# Side-chain replacements in a minibinder designed against Cas2

Target, the bacterial CRISPR-associated endoribonuclease Cas2: MWIYVMFDLPTNTKAQRKAAAGFRHDLIKDGFQMMQFSVYIRHCATGENALVHINRVEAMVPAEGIVTVLKVTDRQFSDTRTFVGRKTTPPPPAPLQLELF

Starting design, an 88-residue, three-helix minibinder: GLSPLEEAQEDFQILKDQVDIVIQVNSASDLKRAFKTAKGIYKDLLEAMKAYFKAAGIKDSKKEFKRAEDYFKDVEKYTEKKLKLLSQ

A model of the two together, with the target as the first chain:
Amino acid sequence: MWIYVMFDLPTNTKAQRKAAAGFRHDLIKDGFQMMQFSVYIRHCATGENALVHINRVEAMVPAEGIVTVLKVTDRQFSDTRTFVGRKTTPPPPAPLQLELF
Amino acid sequence: GLSPLEEAQEDFQILKDQVDIVIQVNSASDLKRAFKTAKGIYKDLLEAMKAYFKAAGIKDSKKEFKRAEDYFKDVEKYTEKKLKLLSQ
């Protein structure tokens, strides 16, 4: 089983930005990985295990925003197709990582 | 309750994590949204740094603010170049 977590969280205030960052961090700690912007995925060995993680995601949801959870079979996940637009030129070099503290 | 130093360190980590999202996104719409959030976090970081230096009695912090400013200018330049590529 695979779980898709798709969300739209507000980030207009400091509290909203912290809540959104906290939600992403909680997903990563629970074994999710980012598939694309605001879409996180996790493999679960069983339907029972998937329910455990779905219940945890429900508990992580911030006070504001929308979170949608989709559960699919391993076959459905394997059949997923990804298409990339024609303008897929290499991005510019990433900024250098800095340490402030 | 976080100390002023811990709040600044947290906001800096949140900024780094958000910049990673800016780097990973592949549409103009997602890039604009990711960068807008990064800019908000950058401002949160500046306020947390100001509070920390005041609380610690540090009077000469220009270098630290300059480093943060230079970093975010690089993020802005990266975003502008990437947005141009994604919008053509």

The site has two parts. The folded body of Cas2 presents the basic helical residues K14, R17, K18 and R24, with A21, M34 and F37 nearby. Its C-terminal tail runs through several prolines to the hydrophobic L98, L100 and F101. Binder helices 1 and 2 face the body, while helices 1 and 3 hold the tail.

All structures and binding changes here come from computational prediction, not laboratory measurement. Each step modifies the incumbent, the best design so far. Replaced residues belong to the binder, and the residues they contact belong to Cas2.

## Step 1: L5F, F12L, V25K, K36E

L5 packs against F101, F12 against L98 through F101, and V25 against F37, while K36 grazes N12. The replacements are predicted to impair binding severely. L12 keeps only L98 and L100, and binder D30 and R33 lose F37. Placing charged K25 against that aromatic ring may disturb the patch.

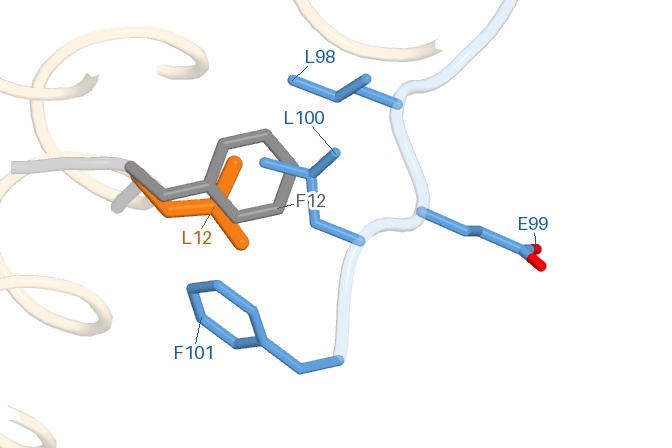
F12L beside Cas2 L98 to F101, with the old side chain gray, the new one orange and target residues blue. Only one of the repeated predictions is pictured each time, with dashes for its possible hydrogen bonds; some don't hold up in repeat predictions, and the text doesn't count them.

## Step 2: I14L, R33L, D44F, R67A

I14 touches A21, R33 and D44 form salt bridges with D8 and R17 respectively, and R67 skims the tail. This set is predicted to impair binding greatly. No reliable pose emerges, so blaming the removal of D44's charge beside a basic helix is tentative.

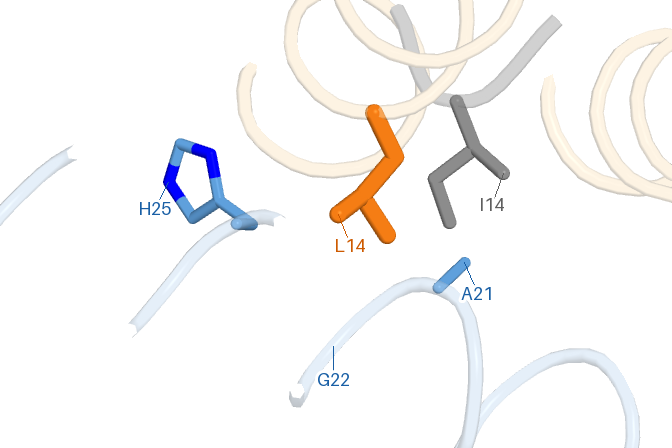
I14L near Cas2 A21, G22 and H25.

## Step 3: R33I, D44E, Y78L, Q88H

R33 and D44 carry their salt bridges, Y78 lies along P92 to P95, and Q88 brushes K87. Binding is predicted to be heavily impaired, and the binder's placement is uncertain. Aromatic rings stack well on prolines, an interaction that leucine probably cannot reproduce.

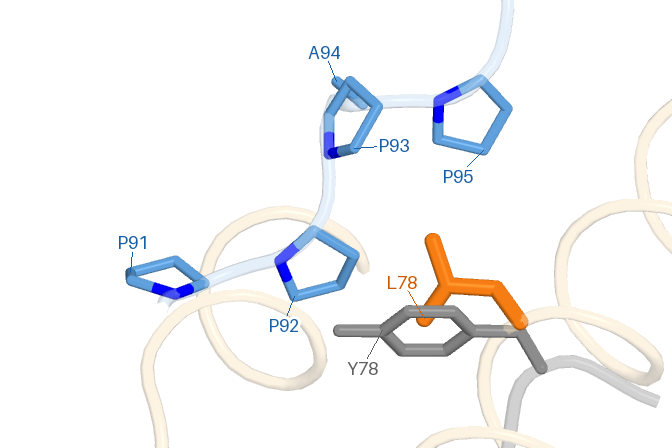
Y78L beside Cas2 P91 to P95.

## Step 4: E10D, D30A, A34R, Y78N

E10 pairs with K18, D30 and more faintly A34 touch F37, and Y78 covers the prolines. Again the replacements are predicted to impair binding sharply. Without a dependable pose, the cause is unclear, although this variant also lacks the tyrosine ring.

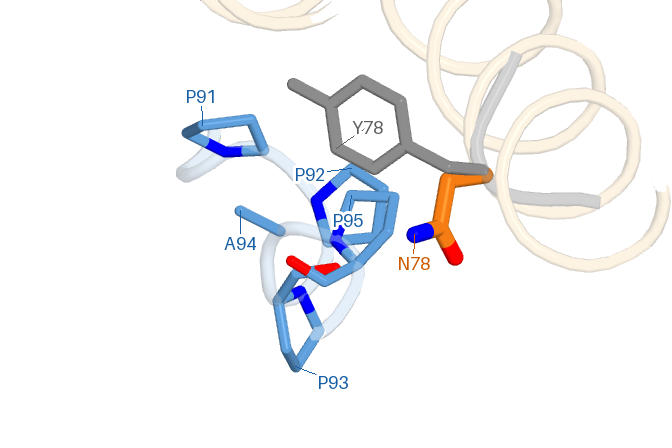
Y78N, laid onto the incumbent's pose, beside Cas2 P91 to P95.

## Step 5: A8V, T37G, L45K, E64D

A8 meets F101, T37 hydrogen-bonds to T11, and L45 and E64 lightly touch the tail's end. The changes are predicted to impair binding substantially. The pose shifts, leaving V8, G37 and K45 without steady contacts. Glycine may destabilize helix 2, and lysine seems poorly suited to the hydrophobic tail.

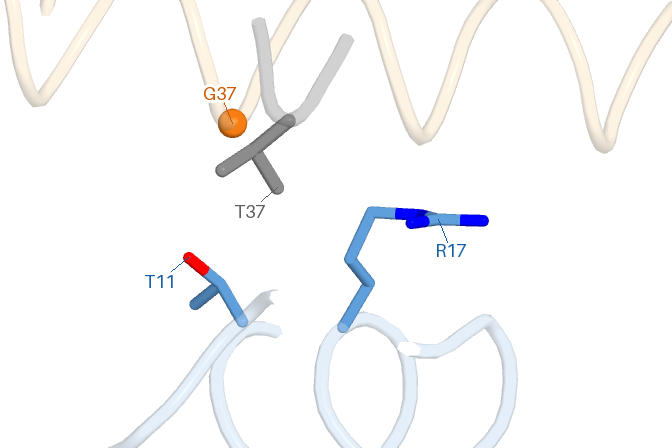
T37G near Cas2 T11 and R17.

## Step 6: I21V, I41L, R67Q, Y78E

I21 packs against R24 and F37, I41 against R17 and Y78 against the prolines, with R67 barely reaching the tail. A large impairment of binding is predicted. V21, L41 and Q67 gain M34, A21 and L100 respectively, but E78 has no stable partner. Loss of the proline stacking probably outweighs those gains.

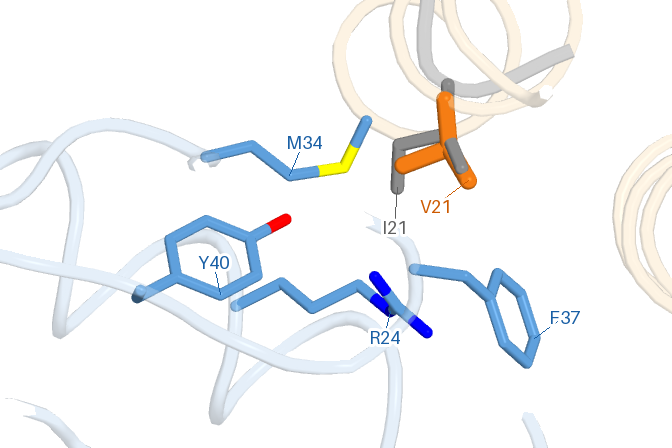
I21V among Cas2 R24, M34, F37 and Y40.

## Step 7: D30E, A34L, I41F, L45A

D30 and A34 border F37, I41 rests on R17, and L45 grazes L100 and F101. Together these are predicted to impair binding greatly. L34 packs against F37 and F41 adds A21, but A45 leaves the tail and binder I21 loses R24. The added bulk may hold the helices apart.

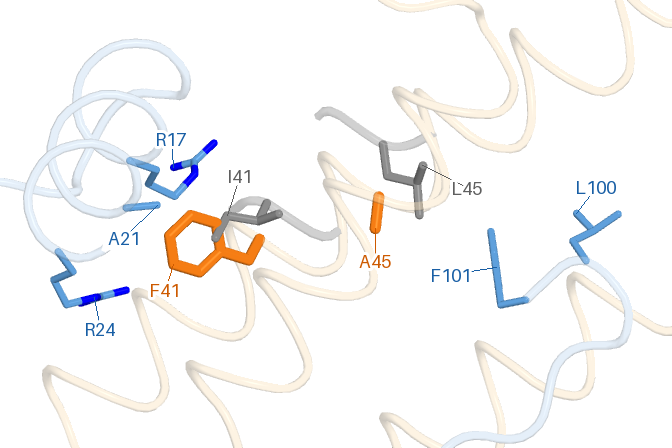
I41F and L45A with Cas2 R17, A21, R24, L100 and F101.

## Step 8: E10A, A34Q, Y71T, Y78D

E10 bridges to K18, A34 skims F37, Y71 touches L98, and Y78 spans the prolines. Binding is predicted to be severely impaired. Q34 reaches F37 and T71 retains L98, but A10 and D78 disengage. As with glutamate, an acid at position 78 appears to offer the nonpolar prolines little.

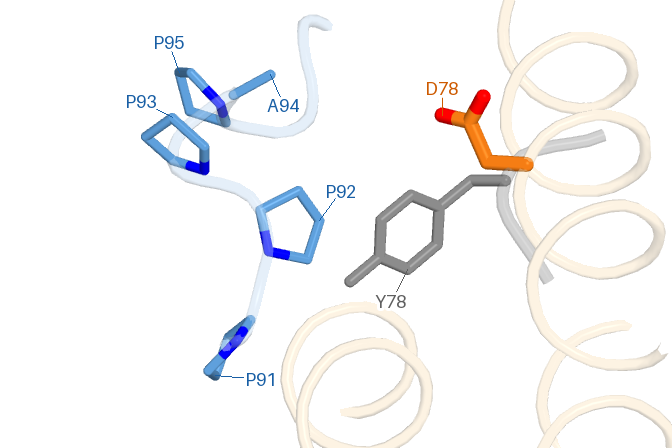
Y78D beside Cas2 P91 to P95.

## Step 9: F12L, Q18W, R67A, Y71H

F12 and Y71 pack against the tail, R67 grazes it, and Q18 has no steady partner. The combination is predicted to improve binding and becomes the incumbent, with all four replacements carried forward.

W18 packs against R24 and F37, H71 hydrogen-bonds to the L96 backbone, and L12 holds L98, L100 and F101. Tryptophan's broad ring suits both arginine and phenylalanine, making it a plausible but unisolated contributor. F12L and R67A also appear in steps 1 and 2, so their effects cannot be read from those losses.

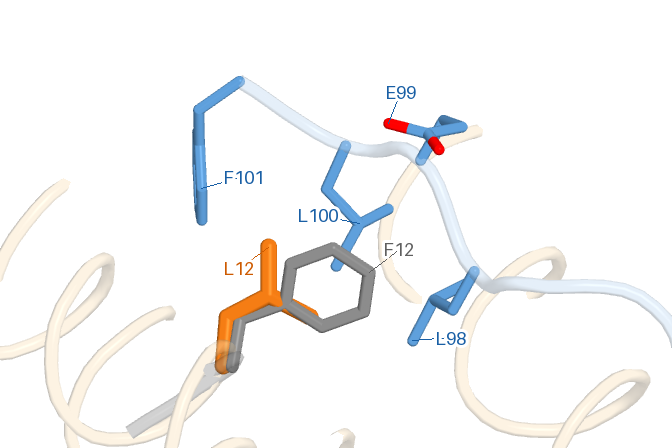
F12L beside Cas2 L98 to F101.

## Step 10: Q9E, L15F, T37I, D44N

Q9 and L15 skim F101 and L98, T37 contacts T11 and R17, and D44 pairs with R17. These changes are predicted to impair binding sharply. F15 packs against L98, I37 gives up the hydrogen bond to T11, and N44 reduces the salt bridge to a hydrogen bond. The missing charge may matter beside so many basic residues.

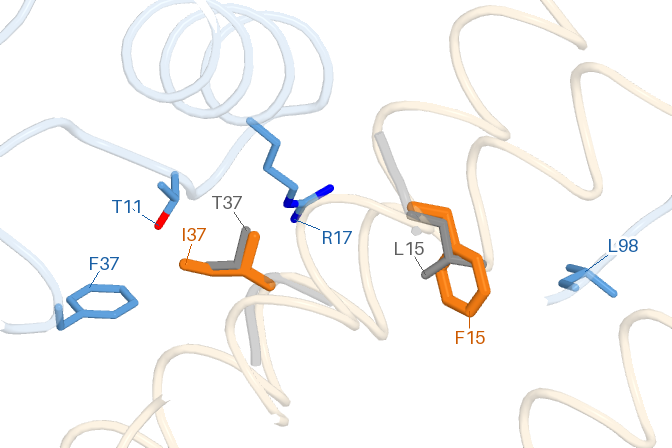
T37I and L15F with Cas2 T11, R17, F37 and L98.

## Step 11: D11H, W18L, I23W, K82L

D11 bridges to K14 and K18, W18 covers R24 and F37, I23 meets A94 and P95, and K82 touches P92. The predicted impairment of binding is large, and no trustworthy pose results. Shrinking W18 or crowding the tail with W23 could each contribute.

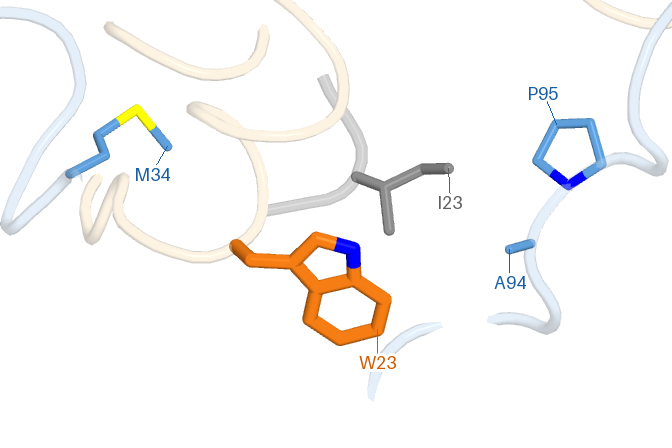
I23W, laid onto the incumbent's pose, near Cas2 M34, A94 and P95.

## Step 12: A8E, I23V, Y52K, K82R

A8 and Y52 flank F101, while I23 and K82 contact the proline-rich stretch. The set is predicted to impair binding. R82 gains P91, but V23 loses P95, K52 barely reaches F101, and binder L5 and L12 lose that ring. Two new charges probably spoil its nonpolar pocket.

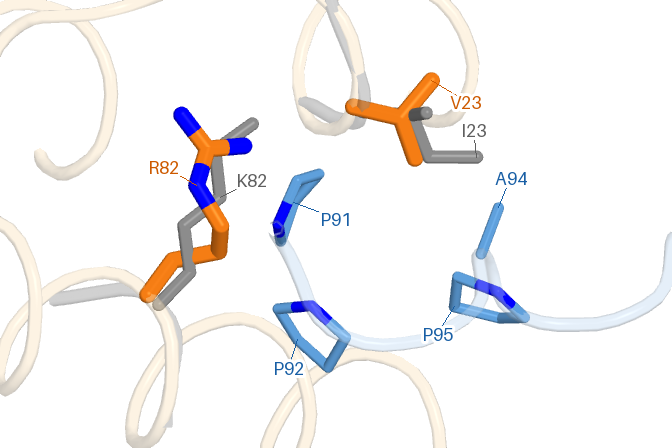
I23V and K82R with Cas2 P91, P92, A94 and P95.

## Step 13: A8E, K16E, F53L, Q88R

A8 and F53 touch F101, K16 hydrogen-bonds to the L98 backbone, and Q88 meets K87. Here too, binding is predicted to be impaired. E16 keeps a backbone bond, but F101 trades binder L5 and L12 for M49 and E64. Both A8E variants lose those two leucine contacts, suggesting that glutamate displaces the ring.

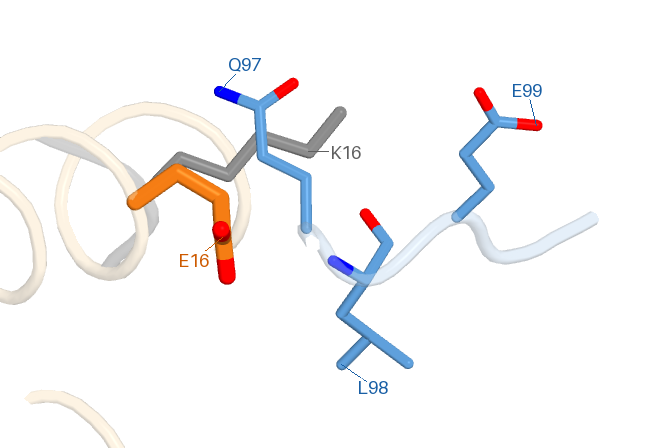
K16E beside Cas2 Q97, L98 and E99.

## Step 14: D11S, T37I, M49L, Q88N

D11 pairs with K14 and K18, T37 contacts T11 and R17, M49 touches L100, and Q88 meets K87. Binding is predicted to be essentially unchanged, so the incumbent stays. S11 loses both salt bridges, perhaps offset by L49 reaching F101, N88 bonding to R86 and binder E47 pairing with K14. T37I is tolerated here, which points toward the other replacements in step 10.

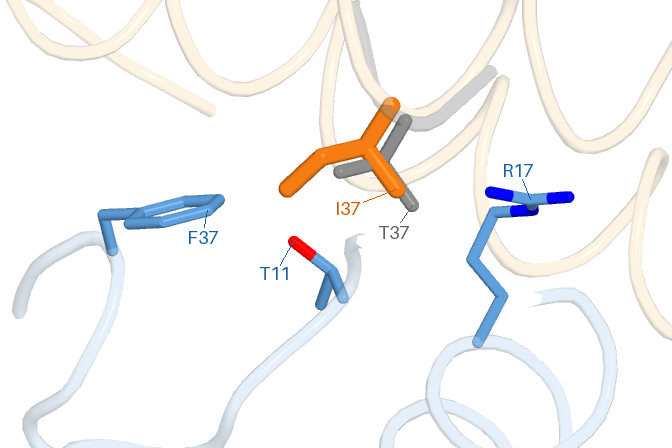
T37I with Cas2 T11, R17 and F37.

## Step 15: I23M, Y52L, E64K, D74I

I23 packs against A94 and P95, Y52 against F101 and E64 against L100, while D74 grazes P95. The replacements are predicted to impair binding. All four new residues make contacts, but binder Y78 loses A94 and P95, and K82 loses P92. M23 or I74 may nudge the prolines away from the tyrosine.

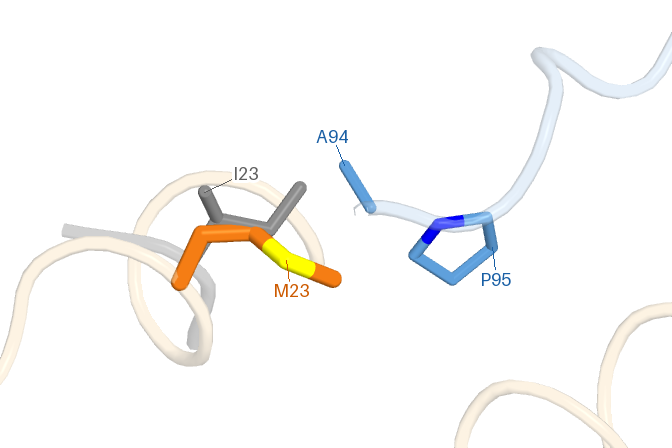
I23M beside Cas2 A94 and P95.

## Step 16: Q9K, K16Q, I41V, T79V

Q9 skims F101, K16 bonds to the L98 backbone, I41 touches R17, and T79 has no steady contact. Impaired binding is predicted. K9 packs against F101 and V41 retains R17, but Q16 barely reaches the tail. Its lost hydrogen bond is one possible cause.

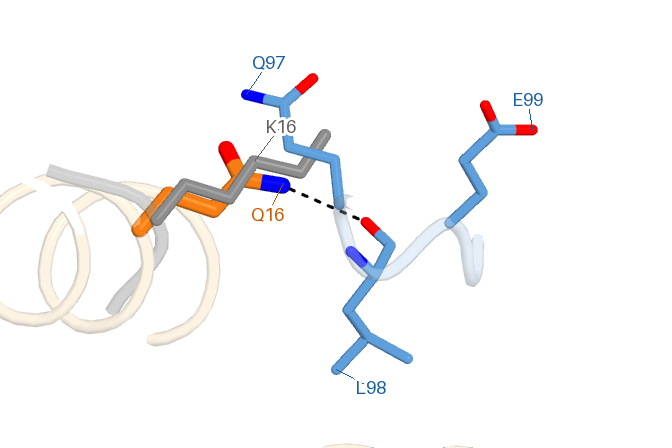
K16Q beside Cas2 Q97, L98 and E99.

## Step 17: E10Q, I14H, R33N, L45F

E10 and R33 form salt bridges with K18 and D8, I14 touches A21, and L45 grazes the tail. The prediction shows little change in binding, and the incumbent remains. Both bridges disappear and binder W18 loses F37. F45 packing against L100 and F101, along with new binder contacts to H25, may compensate.

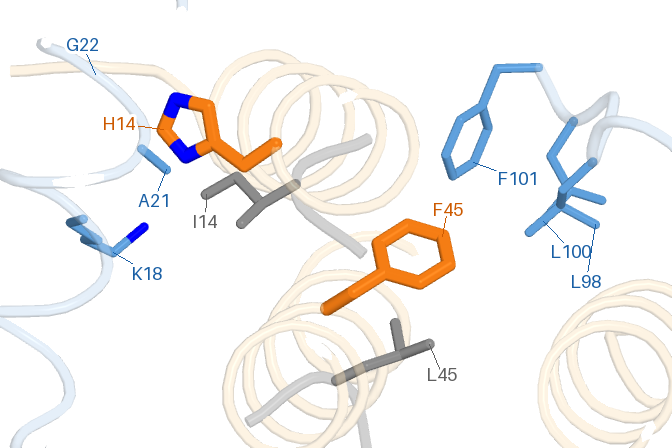
I14H and L45F with Cas2 K18, A21, G22, L98, L100 and F101.

## Step 18: I14T, D17M, I21V, I41A

I14 touches A21, I21 meets R24, M34 and F37, I41 rests on R17, and D17 has no steady partner. This set is predicted to improve binding and becomes the incumbent.

M17 spans A21, R24, H25 and I28, a surface that plausibly suits a long, flexible, nonpolar side chain. T14 adds K18, V21 keeps its partners, and A41 barely reaches R17. Binder W18 gains T11, A20 and a hydrogen bond to the R17 backbone. The smaller neighbors may let it settle closer, although no single replacement is isolated.

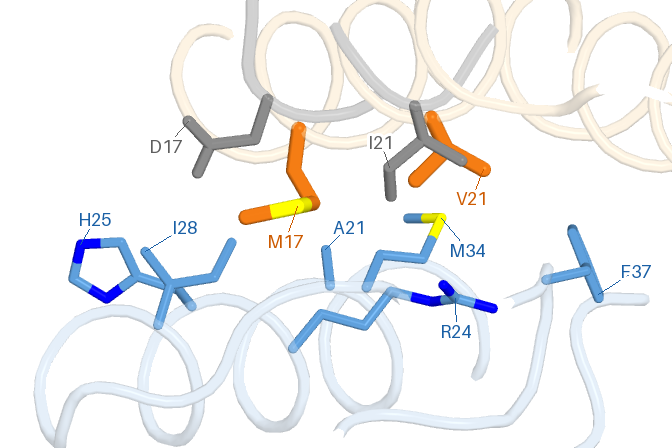
I21V and D17M with Cas2 A21, R24, H25, I28, M34 and F37.

## Final design

The best design overall combines the replacements of steps 9 and 18: GLSPLEEAQEDLQTLKMWVDVVIQVNSASDLKRAFKTAKGAYKDLLEAMKAYFKAAGIKDSKKEFKAAEDHFKDVEKYTEKKLKLLSQ

It is predicted to bind far better than the starting design, and its interface is modelled with confidence.

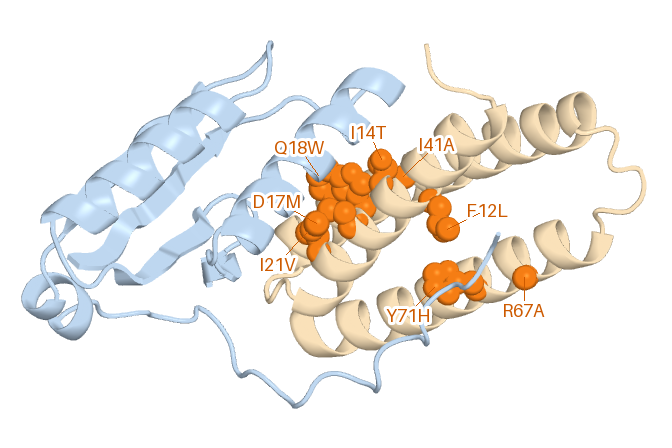
The final complex, with Cas2 pale blue, the binder pale orange and side chains that differ from the start as orange spheres.

## What the predictions favor against Cas2

Against the folded body, the predictions favor a nonpolar cluster on binder helix 1: methionine at 17, tryptophan at 18 and valine at 21, with small residues at 14 and 41. Binder D44 is worth keeping opposite Cas2 R17, since every variant replacing it fares much worse, though always alongside other changes. The salt bridges from binder positions 10, 11 and 33 appear more expendable.

Along the tail, they favor binder Y78 and I23 against the prolines, and H71 for a backbone hydrogen bond. Binder L5, A8, L12, M49, Y52 and F53 supply a nonpolar pocket for Cas2 L100 and F101. The changes to avoid are charges at binder positions 8 and 52, loss of the ring at 78, and bulk that crowds position 23 or 41. Added contacts alone do not ensure better predicted binding, particularly when existing ones are lost.